# Side-chain swaps in a nanobody against a HigA2-like protein

The target was a HigA2-like helix-turn-helix domain-containing protein, or one domain of it: MQNLQLSYPIIVELGDVKDTKLKLIKVIAQLISKKYTTQKKAANALKRDQPKVSQINRSKIEGFSLEYLLNLLIVLGQDINVRIKHNSKPA

The starting binder was a nanobody (VHH): EVQLVESGGGLVQAGGSLRLFCAASGFTVDLLTTAWLRQAPGKRREWVAYISSDGRINYADSVRDRFTISRDNAKNTVSLQMNSLKPEDTAIYFCAAAIIIGATDLSPISDYHHWGQGTQVTVSS

Co-folded model of the target and the binder:
């Protein structure tokens, strides 16, 4: 059980930074809600203040850098694969 | 953990229709890239259709005008409407998912680590 929980990485295909942050924050909110029963417990375990956890749960991206969100995933125990794909469309 | 359960498979005559459902738990389907794949007897598993977390949709050429993938966030399901079925559509159909953030084309099958058990679709002549 323990070693298999979310054993597969979250894949981040970098593109528009705003869209990326929006999706990361929604994934983080869902992971937090599954692991912790209250926002206070989440804040204590993640060593973040409770207003930051509340902003995450409401998908408020202002005040969160991409680095902050990726680090939070790491603290939540997630492997992350970041990919940069060649744009094969043009010309 | 993400868990997927397929349903809706069965026996249908050529030209008929069938609707498959993939019920997800563990994450909401709007945070998942979800795909349908199929495996006919003696053949390799092939992709059929996908819907990305941001709603991008694509189909294999062999099914493009006949199959429709859709997502129901309220029921946390992804479905595959299959119309104008042919005997060559006979296969076990699998639902698969991955957490992939960002705009993307079809991801390699190796990215999909969450799989249903499969549901049999049989199309008779």
């Amino acid at each position: 059980m323990q070693n298999l929980q979310l054993s597969y990485p979250i894949i981040v295909e970098l593109g528009d930074v705003k869209d990326t942050k929006l999706k990361l924050i929604k994934v983080i909110a869902q992971l937090i809600s599954k692991k912790y029963t209250t926002q206070k417990k989440a804040a204590n375990a993640l060593k973040r203040d409770q207003p930051k956890v509340s902003q995450i749960n409401r998908s408020k991206i202002e005040g969160f850098s991409l680095e902050y969100l990726l680090n939070l995933l790491i603290v939540l125990g997630q492997d992350i694969n970041v990919r940069i794909k060649h744009n094969s469309k043009p010309a | 953990e993400v868990q997927l359960v397929e349903s809706g498979g069965g026996l249908v005559q050529a030209g008929g229709s069938l609707r498959l459902f993939c019920a997800a738990s563990g994450f909401t389907v709007d945070l998942l890239t979800t795909a349908w794949l199929r495996q006919a007897p003696g053949k390799r598993r092939e992709w059929v259709a996908y819907i990305s977390s941001d709603g991008r949709i694509n189909y294999a050429d062999s099914v493009r005008d006949r199959f429709t993938i859709s997502r129901d966030n309220a029921k946390n399901t992804v479905s595959l409407q299959m119309n104008s079925l042919k005997p060559e559509d006979t296969a076990i159909y699998f639902c698969a998912a991955a957490i992939i953030i960002g705009a993307t084309d079809l991801s390699p099958i190796s990215d999909y680590h969450h799989w249903g058990q499969g549901t049999q679709v049989t199309v008779s002549s």

All structures and binding outcomes here were computed, and none was measured. Residues are numbered sequentially along each chain, without an antibody scheme.

The target's site comprised a strand (I10 to E13), a helical surface (T20 to K34), and nearby Y8, P9 and R83. In the binder's CDR3, I99 and I101 paired their backbones with that strand, and I101 reached its side chain toward the helix. Binder D111 formed a salt bridge with target R83, while binder H113 and H114 lay against target Y8. From CDR1, F27, T28 and L31 gathered around target Q30. Each round changed the best design so far, the incumbent, and was judged against it.

Round 1. The swap was T to L at position 104, and the predicted call was reduced binding. This CDR3 threonine had only grazed target E13, yet with leucine the binder could not be placed reliably. A larger, nonpolar group may have been a poor neighbor for that acidic residue, and T104 stayed.

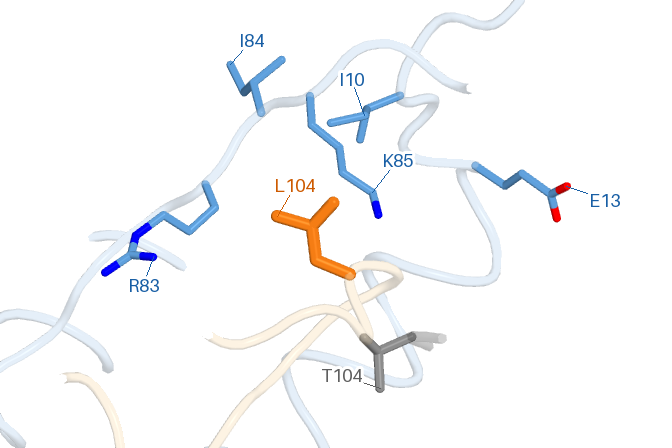
T to L at position 104 near target E13, R83 and K85, with the old side chain gray, the new one orange and target residues blue. Here and below, any dashes link polar atoms that lie close in one sampled model; the text follows the consensus of the predictions, so the two can differ.

Round 2. Applied to this binder, T to S at position 28 was predicted to be neutral. The CDR1 threonine had rested against target Q30, whereas serine made hydrogen bonds to it, including through the backbone. Serine keeps the hydroxyl and drops a methyl, so polar contact plausibly made up for lost packing. The incumbent was unchanged.

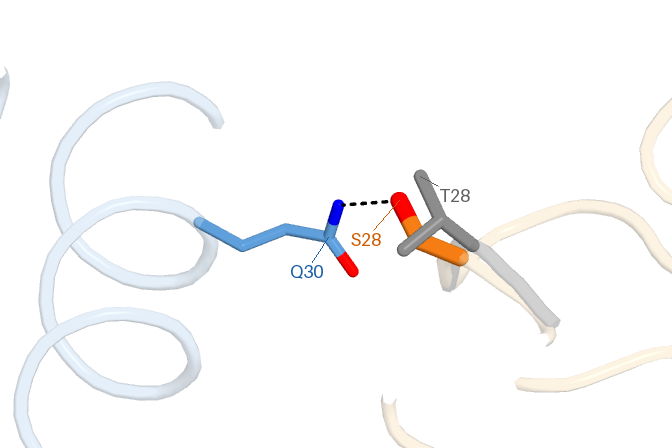
T to S at position 28, beside target Q30.

Round 3. With G to L at position 102, modelled binding diminished. Glycine, in CDR3, had made only marginal contact with target E13, and the variant gave no dependable complex. The loop may have needed glycine's small size or backbone freedom just past the paired strand. The swap was dropped.

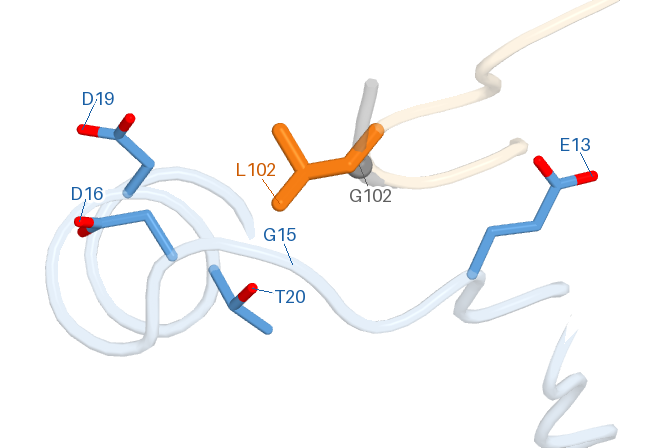
G to L at position 102, with target E13, D16, D19 and T20.

Round 4. Modelling I to V at position 101 suggested unchanged binding. Valine preserved the backbone hydrogen bonds to target I11 and E13 and still met T20, K23 and L24, but no longer reached V12 or V27. That extra reach appeared dispensable, although without a gain the incumbent kept isoleucine.

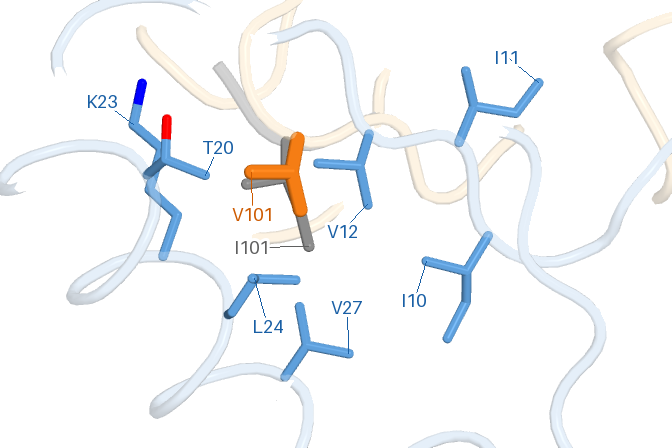
I to V at position 101, among target V12, T20, K23, L24 and V27.

Round 5. For D to W at position 111, the prediction was weaker binding. Aspartate had touched target I11 and paired with the positive charge of R83. Tryptophan is bulky and cannot form that salt bridge, either of which could explain why no convincing arrangement emerged. D111 was retained.

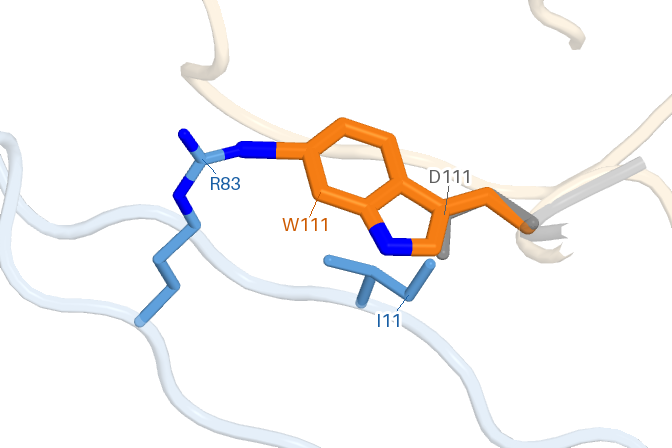
D to W at position 111, beside target I11 and R83.

Round 6. Applied together, F to R at position 27 and D to V at position 111 were predicted to be detrimental. One put a charge where a ring had lain against target Q30 and L31, and the other removed the acidic partner of target R83. The resulting placement was uncertain, and neither swap could be blamed separately. Both were discarded.

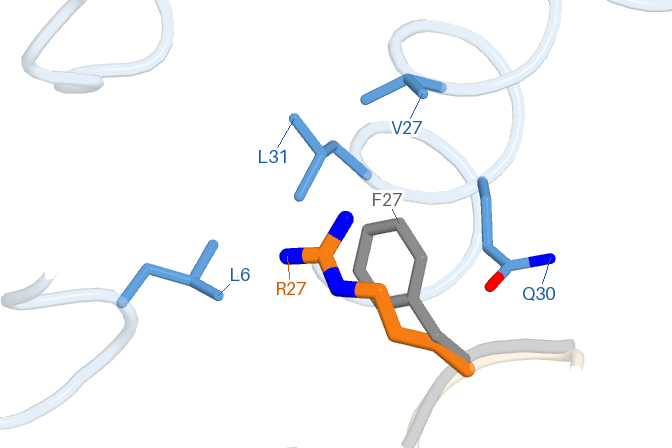
F to R at position 27, with the variant laid onto the earlier design's pose near target L6, V27, Q30 and L31.

Round 7. With G to E at position 26, predicted binding was preserved. This CDR1 glycine had scarcely reached target K34, while glutamate gained a backbone hydrogen bond and a salt bridge to it. Surface ion pairs often barely repay the cost of shedding water, which may be why the incumbent held.

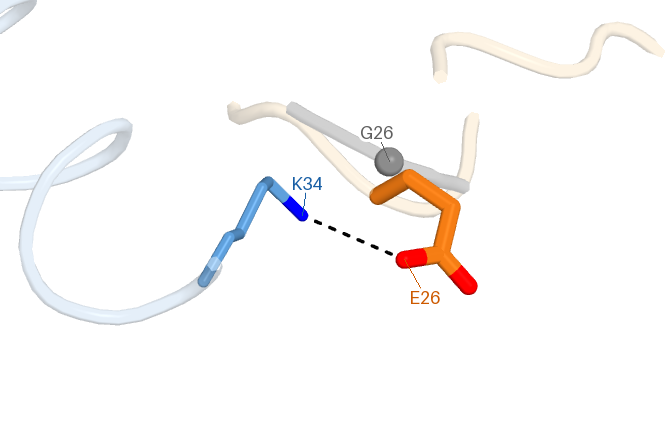
G to E at position 26, beside target K34.

Round 8. Evaluating H to I at position 113 pointed to poorer predicted binding. Histidine had leaned on target Y8, and the isoleucine variant had no trustworthy position on the target. A branched, wholly nonpolar group may have matched the tyrosine less well than the flat ring did. Histidine stayed.

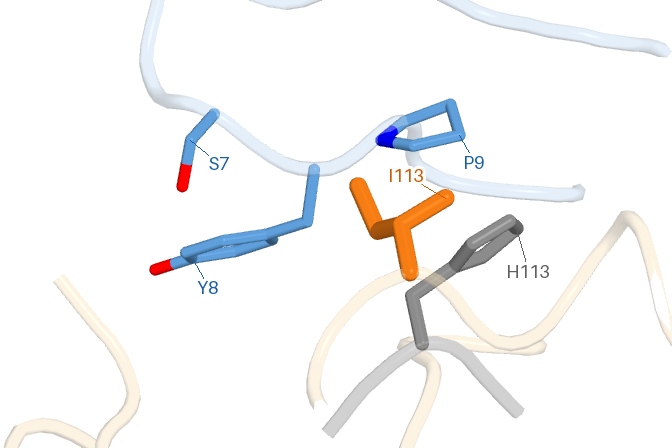
H to I at position 113, with target S7, Y8 and P9.

Round 9. Next came I to Y at position 101, with a predicted call of reduced binding. Isoleucine had fitted between target V12 and the helical residues T20, K23, L24 and V27. Tyrosine left the binding geometry unresolved and was not kept. Since valine had been tolerated, the large ring was probably too much for this space.

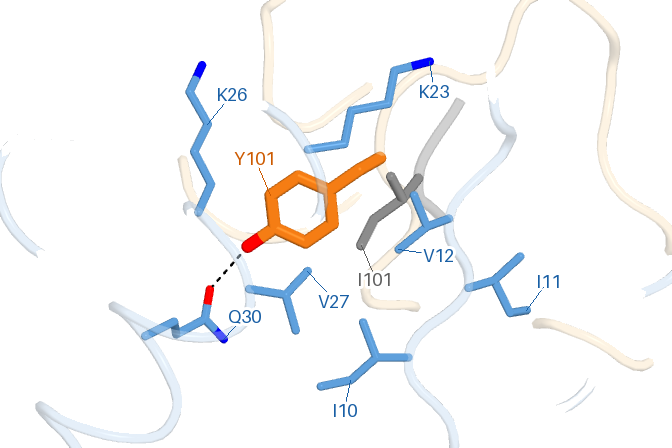
I to Y at position 101, with target V12, K23, K26, V27 and Q30.

Round 10. In this binder, H to T at position 113 was predicted to be neutral. Threonine maintained the contact with target Y8 but did not displace the incumbent. A ring was therefore apparently optional, and branching alone could not explain round 8, because threonine branches too. Its smaller size or its hydroxyl may have mattered.

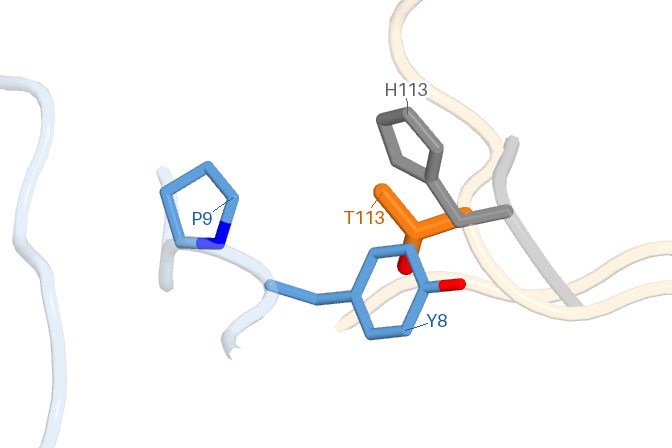
H to T at position 113, beside target Y8 and P9.

Round 11. With S to Q at position 53, computed binding was enhanced. The CDR2 serine had just brushed target K23, whereas glutamine settled against it. The longer polar side chain plausibly closed a gap to the lysine while remaining comfortable in water. This variant became the incumbent.

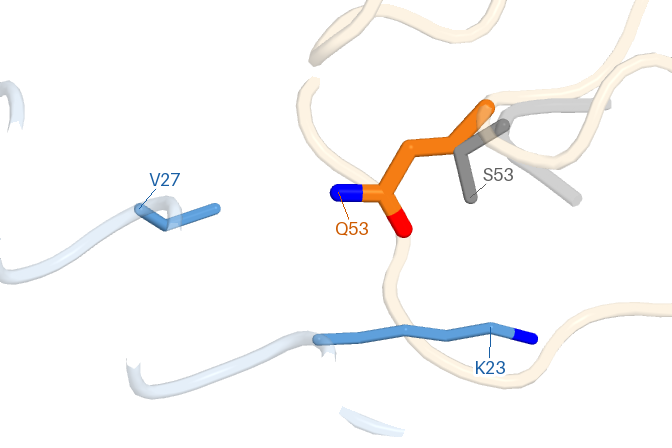
S to Q at position 53, near target K23 and V27.

Round 12. Modelling P to N at position 108 suggested better binding. Neither residue made a lasting target contact from this CDR3 position. Elsewhere, binder I101 gained contact with target T20, binder A103 with target E13, and binder T104 a backbone hydrogen bond to E13, while binder L31 lost target V27. Removing proline's constraint may have let the loop settle differently. N108 was carried forward with Q53.

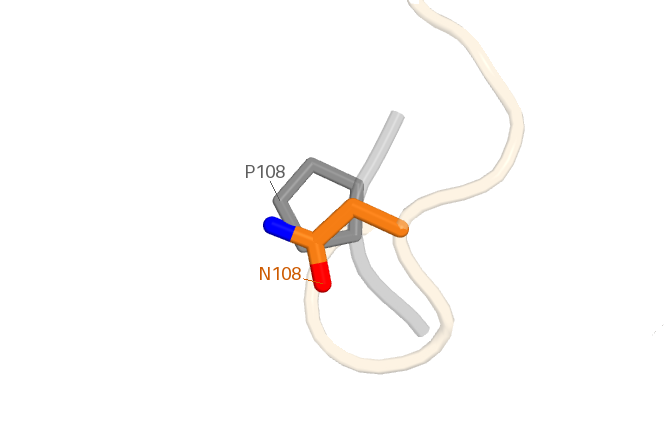
P to N at position 108, with no target residue close enough to draw.

Round 13. The swaps were I to T at position 100 and I to L at position 101, and the predicted call was greatly reduced binding. Binder I100 had covered target I11, while I101 bonded to the strand's backbone and touched target T20 and K23. The variant could not be positioned with confidence and was rejected. Added polarity at 100, altered branching at 101, or both may have disturbed the strand pairing.

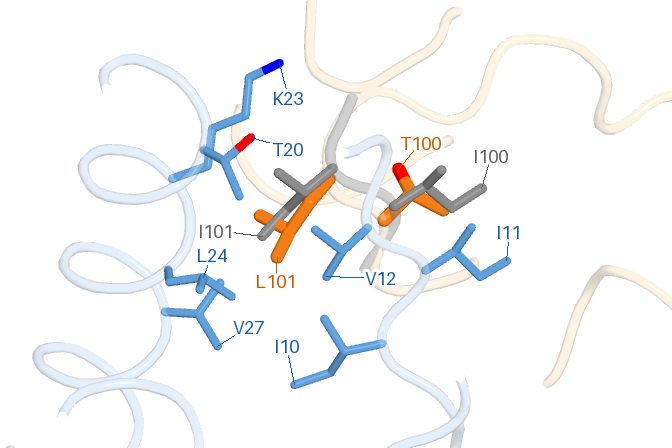
I to T at position 100 and I to L at position 101, with target I11, V12, T20, K23 and L24.

Round 14. Applied alone, I to V at position 100 was predicted to be detrimental. Valine still contacted target I11, so the contacts did not explain the loss, though a shorter side chain may have buried less nonpolar surface. The trim tolerated earlier at 101 was costly next door, and I100 stayed.

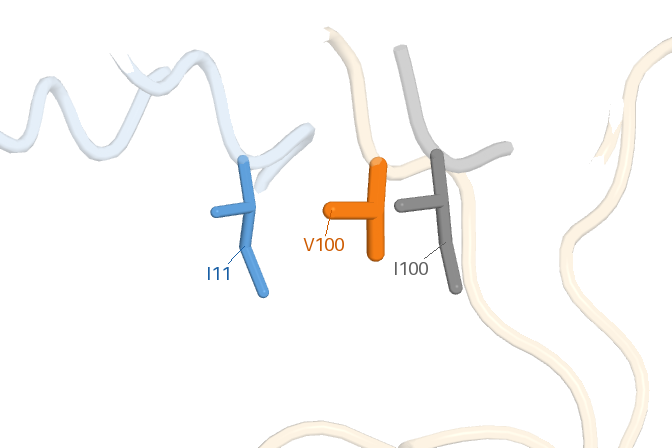
I to V at position 100, beside target I11.

Round 15. With A to D at position 103, modelled binding was preserved. This CDR3 position exchanged packing against target E13 for a backbone hydrogen bond to it. The new acid may have avoided repulsion by facing water. The incumbent kept alanine.

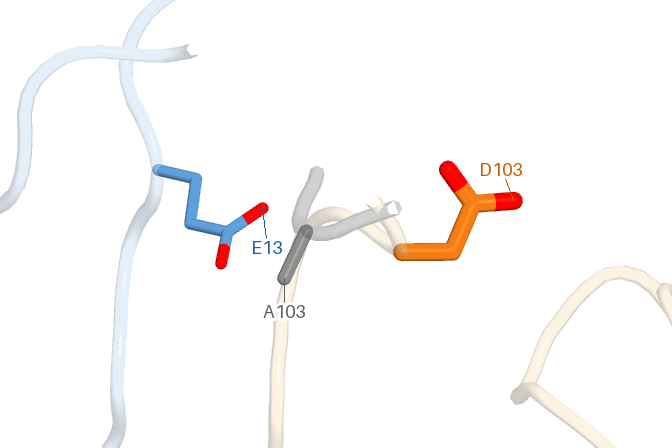
A to D at position 103, beside target E13.

Round 16. Modelling T to S at position 28 with H to F at position 113 suggested better binding. In the incumbent, T28 already hydrogen-bonded to target Q30, and serine kept those bonds while losing the packing. Phenylalanine extended histidine's contact with target Y8 to P9 and I11. That broader nonpolar contact was the likelier contributor, given round 2, but it was never tested alone. Both swaps entered the incumbent.

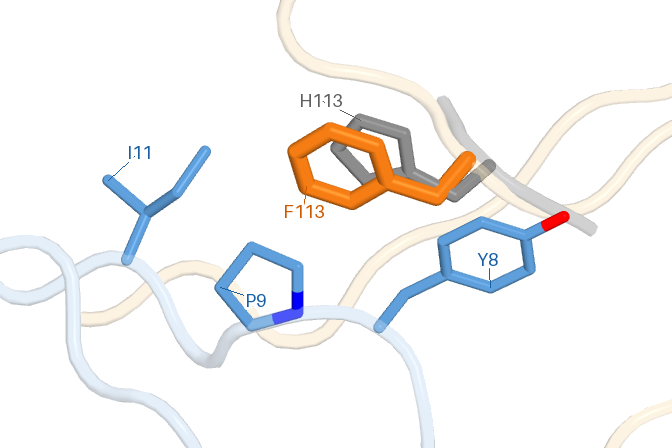
H to F at position 113, with target Y8, P9 and I11.

Round 17. For G to Y at position 26 with Q to D at position 53, the predicted call was little change. Tyrosine kept the backbone hydrogen bond to target K34 and added packing there, while aspartate nearly lost touch with target K23. Binder F27 traded target K34 for V27, and binder T104 lost its bond to target E13. Gains and losses may have cancelled, and neither swap was adopted.

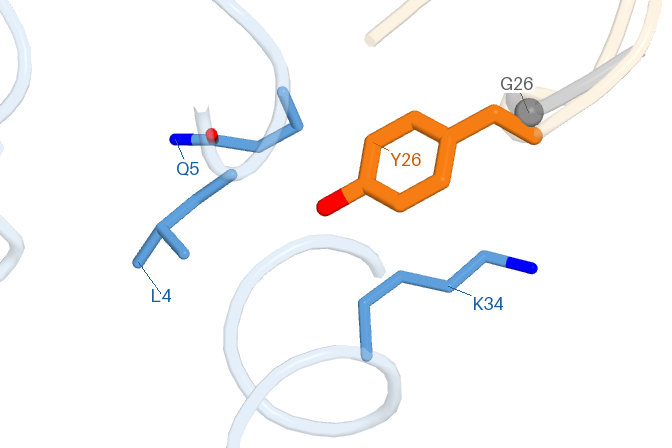
G to Y at position 26, with target L4, Q5 and K34.

The best design overall was the incumbent from round 16: EVQLVESGGGLVQAGGSLRLFCAASGFSVDLLTTAWLRQAPGKRREWVAYISQDGRINYADSVRDRFTISRDNAKNTVSLQMNSLKPEDTAIYFCAAAIIIGATDLSNISDYFHWGQGTQVTVSS

It carried T to S at position 28, S to Q at position 53, P to N at position 108 and H to F at position 113. Its predicted binding was far better than the starting design's, with moderate confidence in the modelled interface.

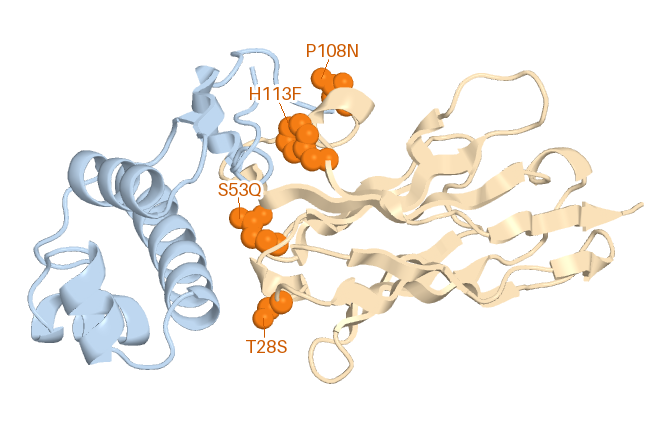
The final complex, with the target pale blue, the binder pale orange and the side chains that differ from the start as orange spheres.

For this target, the predictions favored a CDR3 that paired its backbone with target I11 and E13 through binder positions 99 and 101. They preferred isoleucine at 100, a compact isoleucine or valine at 101, and aspartate at 111 opposite target R83. The best design also spread phenylalanine at 113 over target Y8, P9 and I11, and had asparagine in place of proline at 108.

Along the helix, the favored binder offered F27 to target Q30, L31 and K34, a small hydroxyl-bearing residue at 28 to Q30, and Q53 and the salt-bridging D54 to K23. Binder positions 26 and 103 tolerated change without a clear gain. The predictions argued against leucine at 102 or 104, large rings at 101 or 111, valine at 100 and isoleucine at 113, as well as the combinations of R27 with V111 and T100 with L101.